The target is a bacterial DNA damage-inducible protein of the SOS regulon. Its binding site is an N-terminal β-strand, the loops at either end of it, and a neighbouring helix.

Target sequence: MAVETKFVVVRKGEEKMTFANKKEADAYDKMLDMAEAFTDWLLAHQADMDESQAETLGLLLAEQKDAVQHILRTSKLPGTAQNVSETADATAQSEKKVRAVKAA

The starting design is a 77-residue minibinder: SDSNYLKIIFYRTNDDEDEDKPKRLVVAKYDREDDKYTFGYYLEDDKEPYEEDDIEVTEDYDEEELLEKAEKFLDEN

Computed backbone of the complex, before any changes:
Amino acid sequence: MAVETKFVVVRKGEEKMTFANKKEADAYDKMLDMAEAFTDWLLAHQADMDESQAETLGLLLAEQKDAVQHILRTSKLPGTAQNVSETADATAQSEKKVRAVKAA
Amino acid sequence: SDSNYLKIIFYRTNDDEDEDKPKRLVVAKYDREDDKYTFGYYLEDDKEPYEEDDIEVTEDYDEEELLEKAEKFLDEN
């Protein structure tokens, strides 16, 4: 009979998530560390913010850290290439109009 | 202070039994501040451990030592 092993991340006395391996548990635990840091940062800058709202936002930021880093790096939401295409199309249309007027 | 830790649960399963709980559990709790495991040895759905002991983490520490320690308790019955 084999011994089964499970890894449970516990925060503030609550079991948050169970994993079959330590690597996944450690990654989840690090994400929660980041969420707590964001929550503390939010409350430090908005002392009258509701703690539950700050926790919800902190968790969102940590869970979506790749999207947050993308916004920080580019000042754009991930996957919004459509806006660039519209700008290019408008510029091309303006150039055609200008050239047609000159030829006439 | 708030209790943040990694909880490792060791138990044996039996494929052919209808019973849904093992008779013995070994639970290791890792405290990152103290770099220490605390082992709890549990019998028959007890909420409190029958016995506890500690293992301090060192440079030579090996996760297989945790498993070996847990197996000794699980194998005694």

All structures and binding outcomes here are computed, and none has been measured. At the start, the binder's first strand pairs with the target strand, with backbone hydrogen bonds from binder Tyr5, Lys7, Ile9 and Tyr11 to target Val10, Val8, Lys6 and Glu4, respectively. The binder's first helix lies alongside. Substitutions always refer to the binder, and each variant is built on the best design so far.

Checked in silico, R12F looks like a binder upgrade. On the first strand, Phe12 gives up the arginine's hydrogen bond to the target's Met1 backbone but stays against Met1 and Val3, a nonpolar patch that plausibly suits a ring better than a charge. Binder Glu63 gains target Phe7 and Asn21, and binder Asp60 forms a salt bridge with Lys22, while binder Glu71 and Leu74 leave Val3. R12F is carried forward.

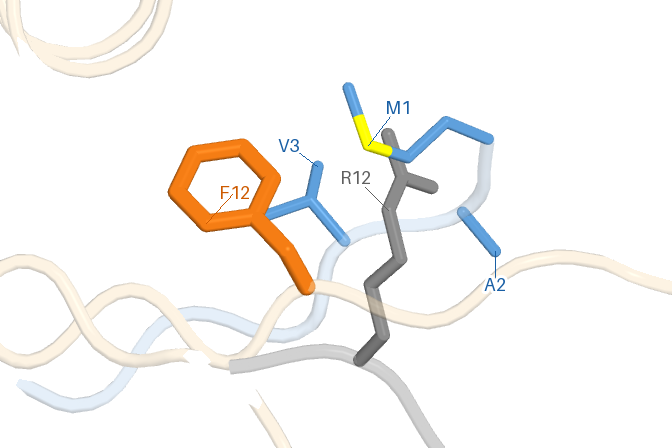
R12F beside target Met1, Ala2 and Val3, with the old side chain gray, the new one orange and target residues blue. Throughout, dashed lines are the polar contacts of just the one model drawn; a bond that most other predictions lack is treated as absent in the text.

Introducing K7E/Y61R is predicted to lower binding sharply. Position 7 keeps its strand pairing, but the lysine's salt bridge to target Glu15 gives way to two acids side by side. Loop position 61 only grazes target Lys22 as either residue. Charge repulsion is the likelier cause, though the substitutions are not separated.

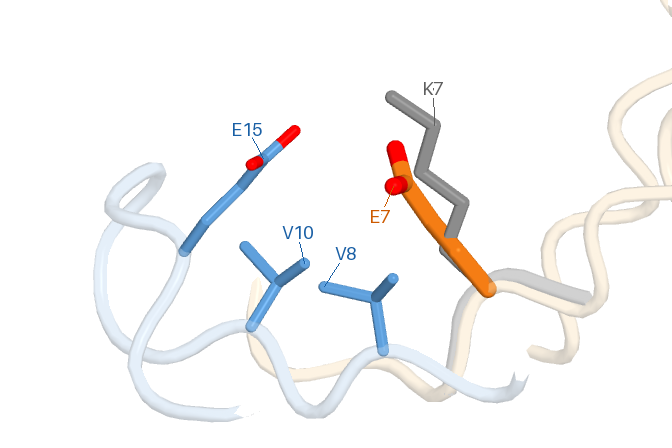
K7E with target Val8, Val10 and Glu15.

With T58D, the modelled hold on the target loosens. Neither residue at this loop position keeps a lasting contact with the target. Binder Asp60 and Leu66 both lose target Lys22, so the added charge may act indirectly by shifting the loop.

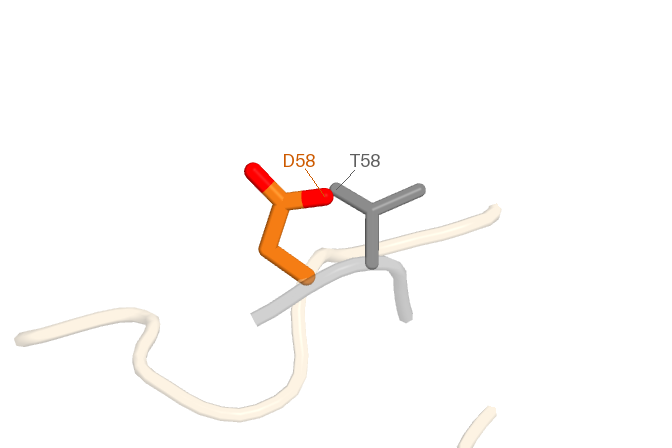
T58D, with no target residue near enough to draw.

After T13Q/D60W, the binder shows a predicted loss in affinity relative to the best design so far. Gln13, at the end of the first strand, lacks the threonine's backbone hydrogen bond to target Ala2, and Trp60 replaces the loop's salt bridge to target Lys22 with no stable contact. Either loss could matter.

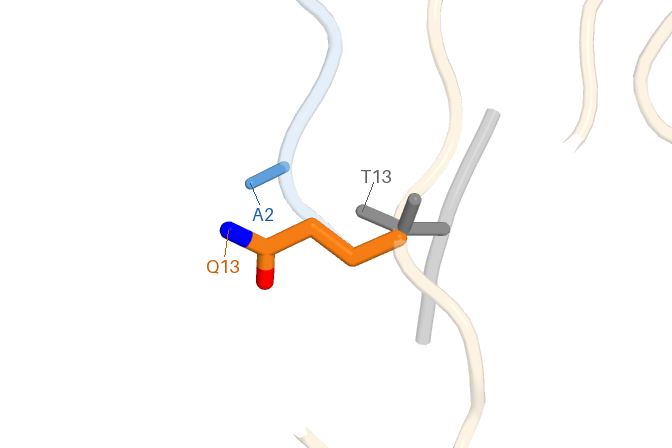
T13Q beside target Ala2.

The next variant is L6F/F10Y, and the computed outcome is a steep decline. On the first strand, Leu6 had nestled against target Phe7 and Lys22, and Phe10 against Val3 and Thr5. The variant cannot be placed reliably on the target, so its contacts cannot be read. Both side chains grow, and either might crowd the interface.

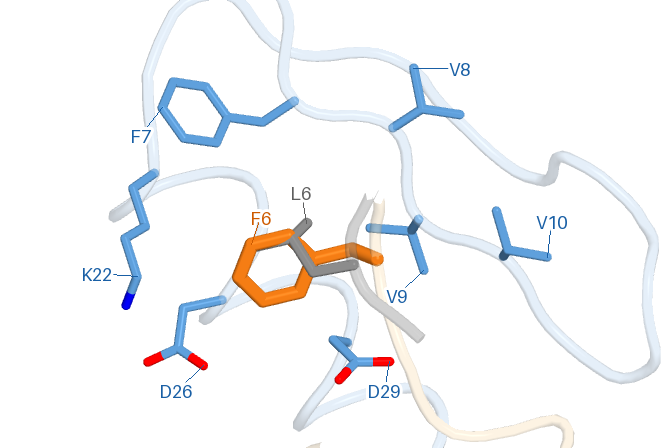
L6F among target Phe7, Val8, Val9, Val10, Lys22, Asp26 and Asp29.

In silico, F12Y/E63N looks like a major downgrade. Tyr12 retains target Met1 and Val3, although binder Leu74 loses Met1. On the helix, Glu63 had reached target Phe7, Asn21 and Lys22 and hydrogen-bonded to the Lys22 backbone, whereas the shorter, neutral Asn63 keeps only Phe7. That points toward position 63 without clearing the new hydroxyl at 12.

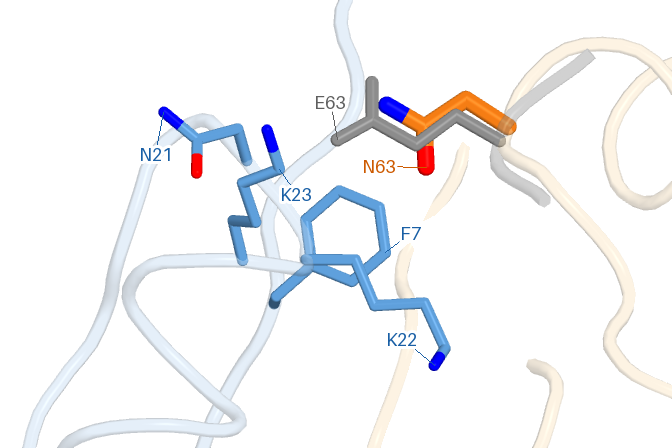
E63N with target Phe7, Asn21, Lys22 and Lys23.

Introducing E71I is expected to lower binding. This helix position has no persistent target contact before or after, and the contacts do not explain the result.

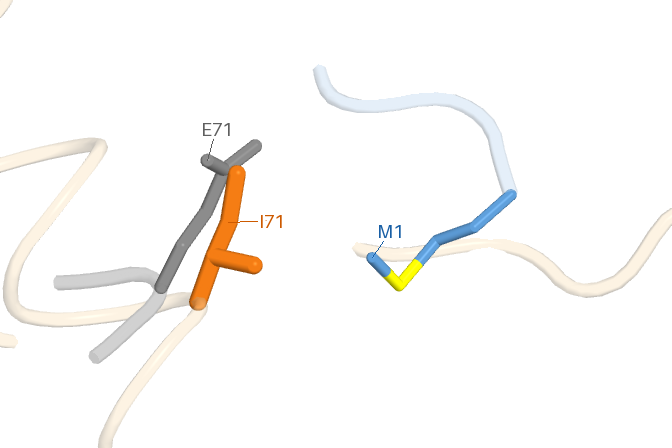
E71I near target Met1, with the old binder laid onto the new pose.

With L6H, the predicted hold loosens greatly, and again no dependable binding arrangement emerges. This time the loss belongs to position 6 alone. Together with the Phe6 variant, it suggests that the space by target Phe7 and Lys22 suits a branched aliphatic side chain better than a flat ring.

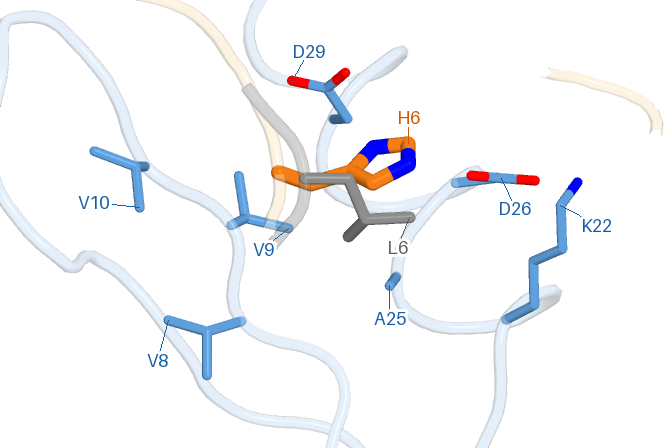
L6H among target Val8, Val9, Val10, Lys22, Ala25, Asp26 and Asp29.

After E63D, computed affinity falls below that of the best design so far. Asp63 keeps the charge, the contacts with target Phe7 and Asn21, and the hydrogen bond to the Lys22 backbone, but no longer rests against Lys22. Binder Lys7 also loses its packing with target Val8. The glutamate's extra methylene appears to supply useful reach.

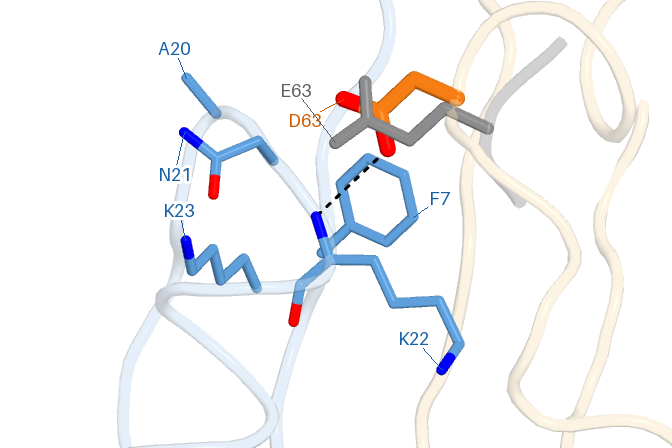
E63D with target Phe7, Ala20, Asn21, Lys22 and Lys23.

The binder next receives F10Y/D54T, and the predicted outcome is an improvement. Tyr10 covers target Val3 and Thr5 just as phenylalanine did, and position 54, on the fourth strand, stays off the target. The contacts do not explain the gain or assign it to either substitution. Tyrosine is evidently acceptable at 10, which makes L6F the likely problem in the earlier pair. Both substitutions are carried forward, joining R12F.

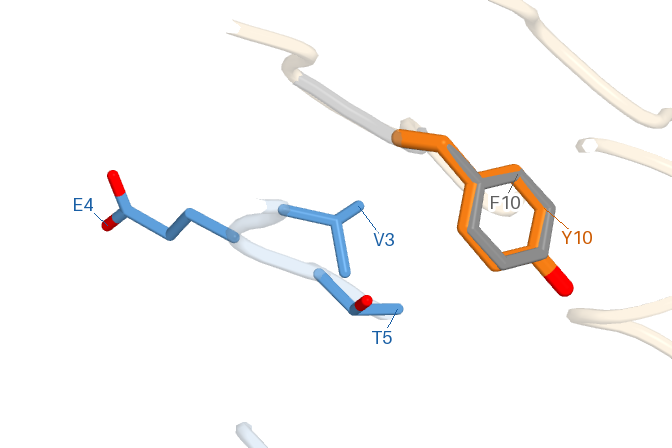
F10Y beside target Val3, Glu4 and Thr5.

Checked computationally, E44L looks like a downgrade. Neither side chain at this loop position engages the target. An exposed leucine may suit the binder less well than a charged residue, but the interface offers no explanation.

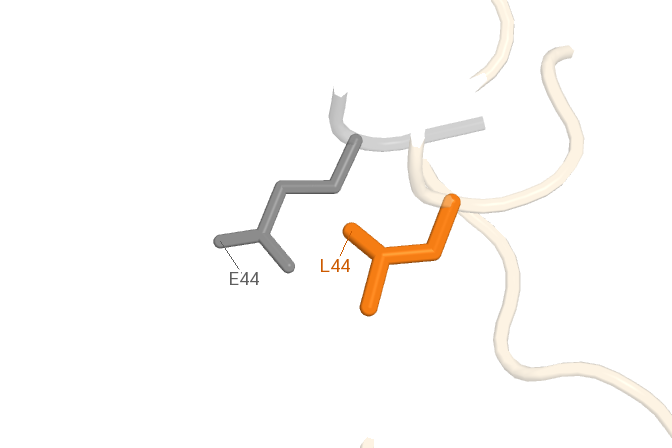
E44L, with no target residue within drawing range.

Introducing T13S/Y30I is predicted to lower binding substantially. Ser13 preserves the backbone hydrogen bond to target Ala2, and position 30, on the second strand, has no regular target contact in either form. Yet binder Leu6 loses target Lys22, and binder Glu63 loses Phe7 and Asn21, suggesting that the binder sits differently.

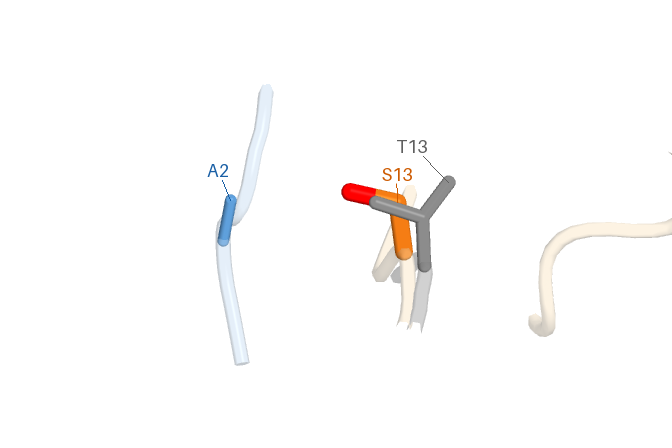
T13S, from the T13S/Y30I variant, beside target Ala2.

With T13S alone, the modelled hold is essentially unchanged. The bond to target Ala2 persists, so the threonine's methyl seems dispensable. This implicates Y30I in the previous loss, perhaps because the tyrosine supports the binder's own fold. The best design so far keeps Thr13.

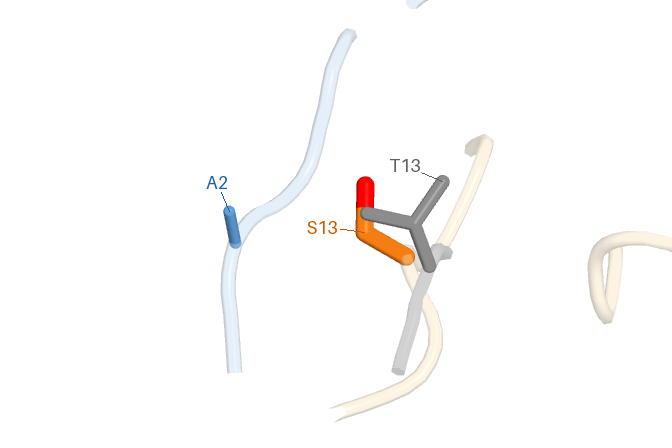
T13S on its own, beside target Ala2.

After S3N/R32K, the binder shows a predicted drop in affinity. In the N-terminal loop, Asn3 keeps the backbone bonds to target Lys12 and Gly13 and adds packing against both. In another loop, Lys32 keeps the salt bridge to target Asp29 and adds one to Asp33, but also approaches the like-charged target Arg11. That repulsion may offset the new contacts, though neither substitution is isolated.

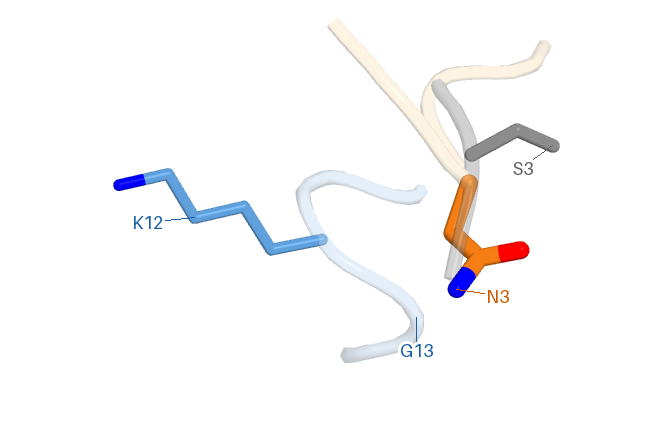
S3N with target Lys12 and Gly13.

The next variant is R32K/E63T, and the computed outcome is a decline. Here Lys32 loses the bridge to target Asp29 altogether. Thr63 retains contact with target Lys22 but gives up Phe7, Asn21 and the hydrogen bond, and binder Leu66 leaves Lys22. Both substitutions could contribute, and a shorter residue at 63 again accompanies a loss.

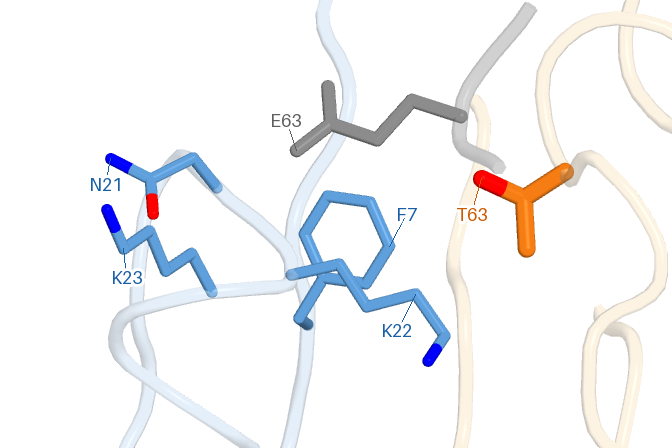
E63T with target Phe7, Asn21, Lys22 and Lys23.

Checked in silico, I8K/Y61W looks like a severe downgrade. Ile8 had lain against target Phe7 in the middle of the paired strand, while Tyr61 only brushed target Lys22. The variant yields no trustworthy placement. A charge forced against the aromatic ring is a plausible cause, but the bulkier Trp61 cannot be excluded.

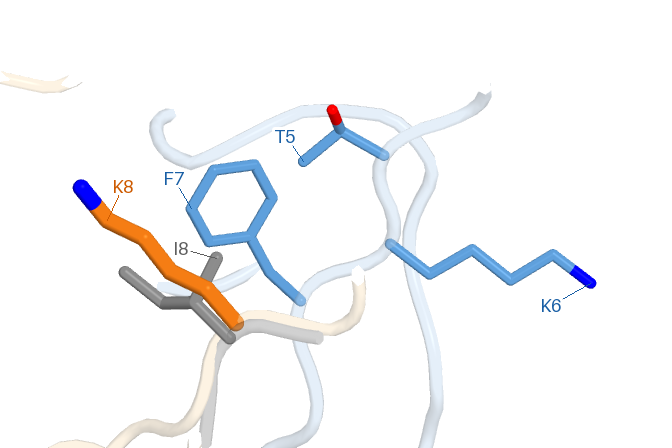
I8K beside target Thr5, Lys6 and Phe7.

Introducing Y11I is expected to leave binding about where it was. Ile11 keeps the backbone bond and side-chain contact with target Glu4 but loses Lys6. The strand pairing seems to matter more here than the ring does. Tyr11 stays.

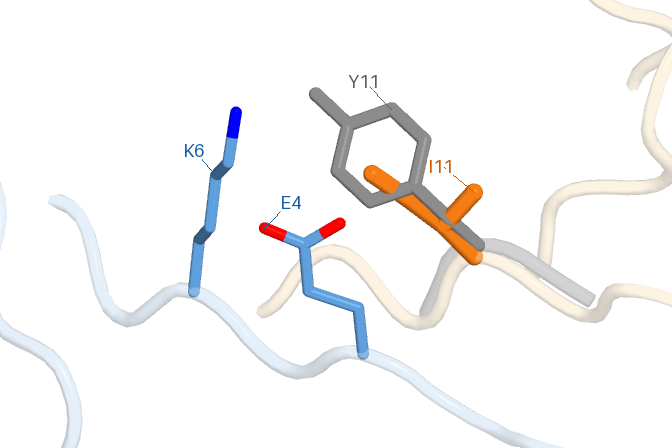
Y11I with target Glu4 and Lys6.

With K7Q/D60W, the predicted hold loosens markedly. Gln7 keeps its backbone bond to target Val8 but loses both the packing there and the salt bridge to Glu15. Asp60 only skims target Lys22 in the best design so far, and Trp60 makes no lasting contact. The large losses with both Glu7 and Gln7 suggest that the lysine matters, although each came with a second substitution.

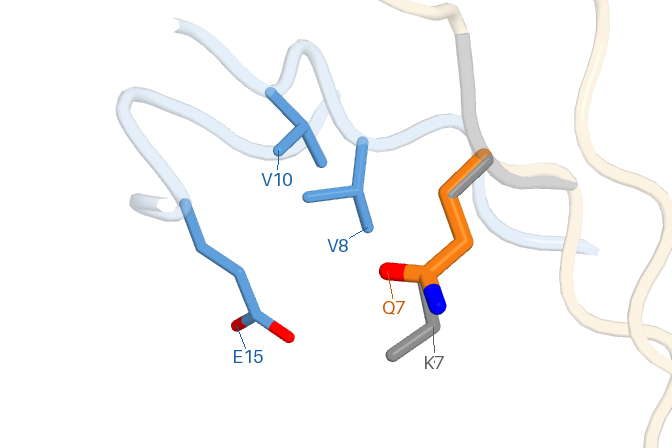
K7Q with target Val8, Val10 and Glu15.

The best design overall carries F10Y/R12F/D54T. It is predicted to bind far better than the start, with a confidently modelled interface.

Final sequence: SDSNYLKIIYYFTNDDEDEDKPKRLVVAKYDREDDKYTFGYYLEDDKEPYEEDTIEVTEDYDEEELLEKAEKFLDEN

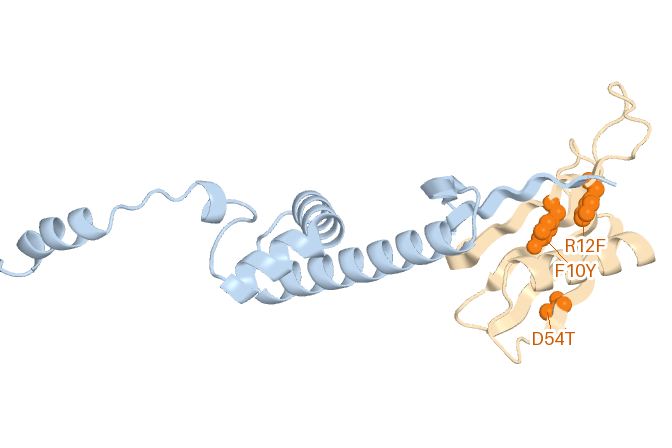
The final complex, with the target pale blue, the binder pale orange and side chains that differ from the start as orange spheres.

For this target, the predictions favor a binder strand that pairs with the target's backbone from Ala2 to Val10. Along it, they favor leucine at binder position 6 against target Phe7 and Lys22, lysine at 7 facing Glu15, and a nonpolar residue such as isoleucine at 8 against Phe7. Aromatic residues suit the Val3 end, with phenylalanine or tyrosine at 10 and phenylalanine over arginine at 12. Positions 11 and 13 contribute backbone bonds and tolerate isoleucine and serine, respectively. Beyond the strand, the models prefer a full-length glutamate at 63, reaching target Phe7, Asn21 and Lys22, and, more tentatively, arginine at 32 opposite Asp29.

The predictions disfavor rings at 6 and shorter side chains at 63 and, on evidence from paired substitutions, losing the positive charge at 7 or adding one at 8. They also argue for care away from the interface, since the variants at binder positions 30, 44, 58 and 71 all lose predicted affinity although none of those residues holds the target directly.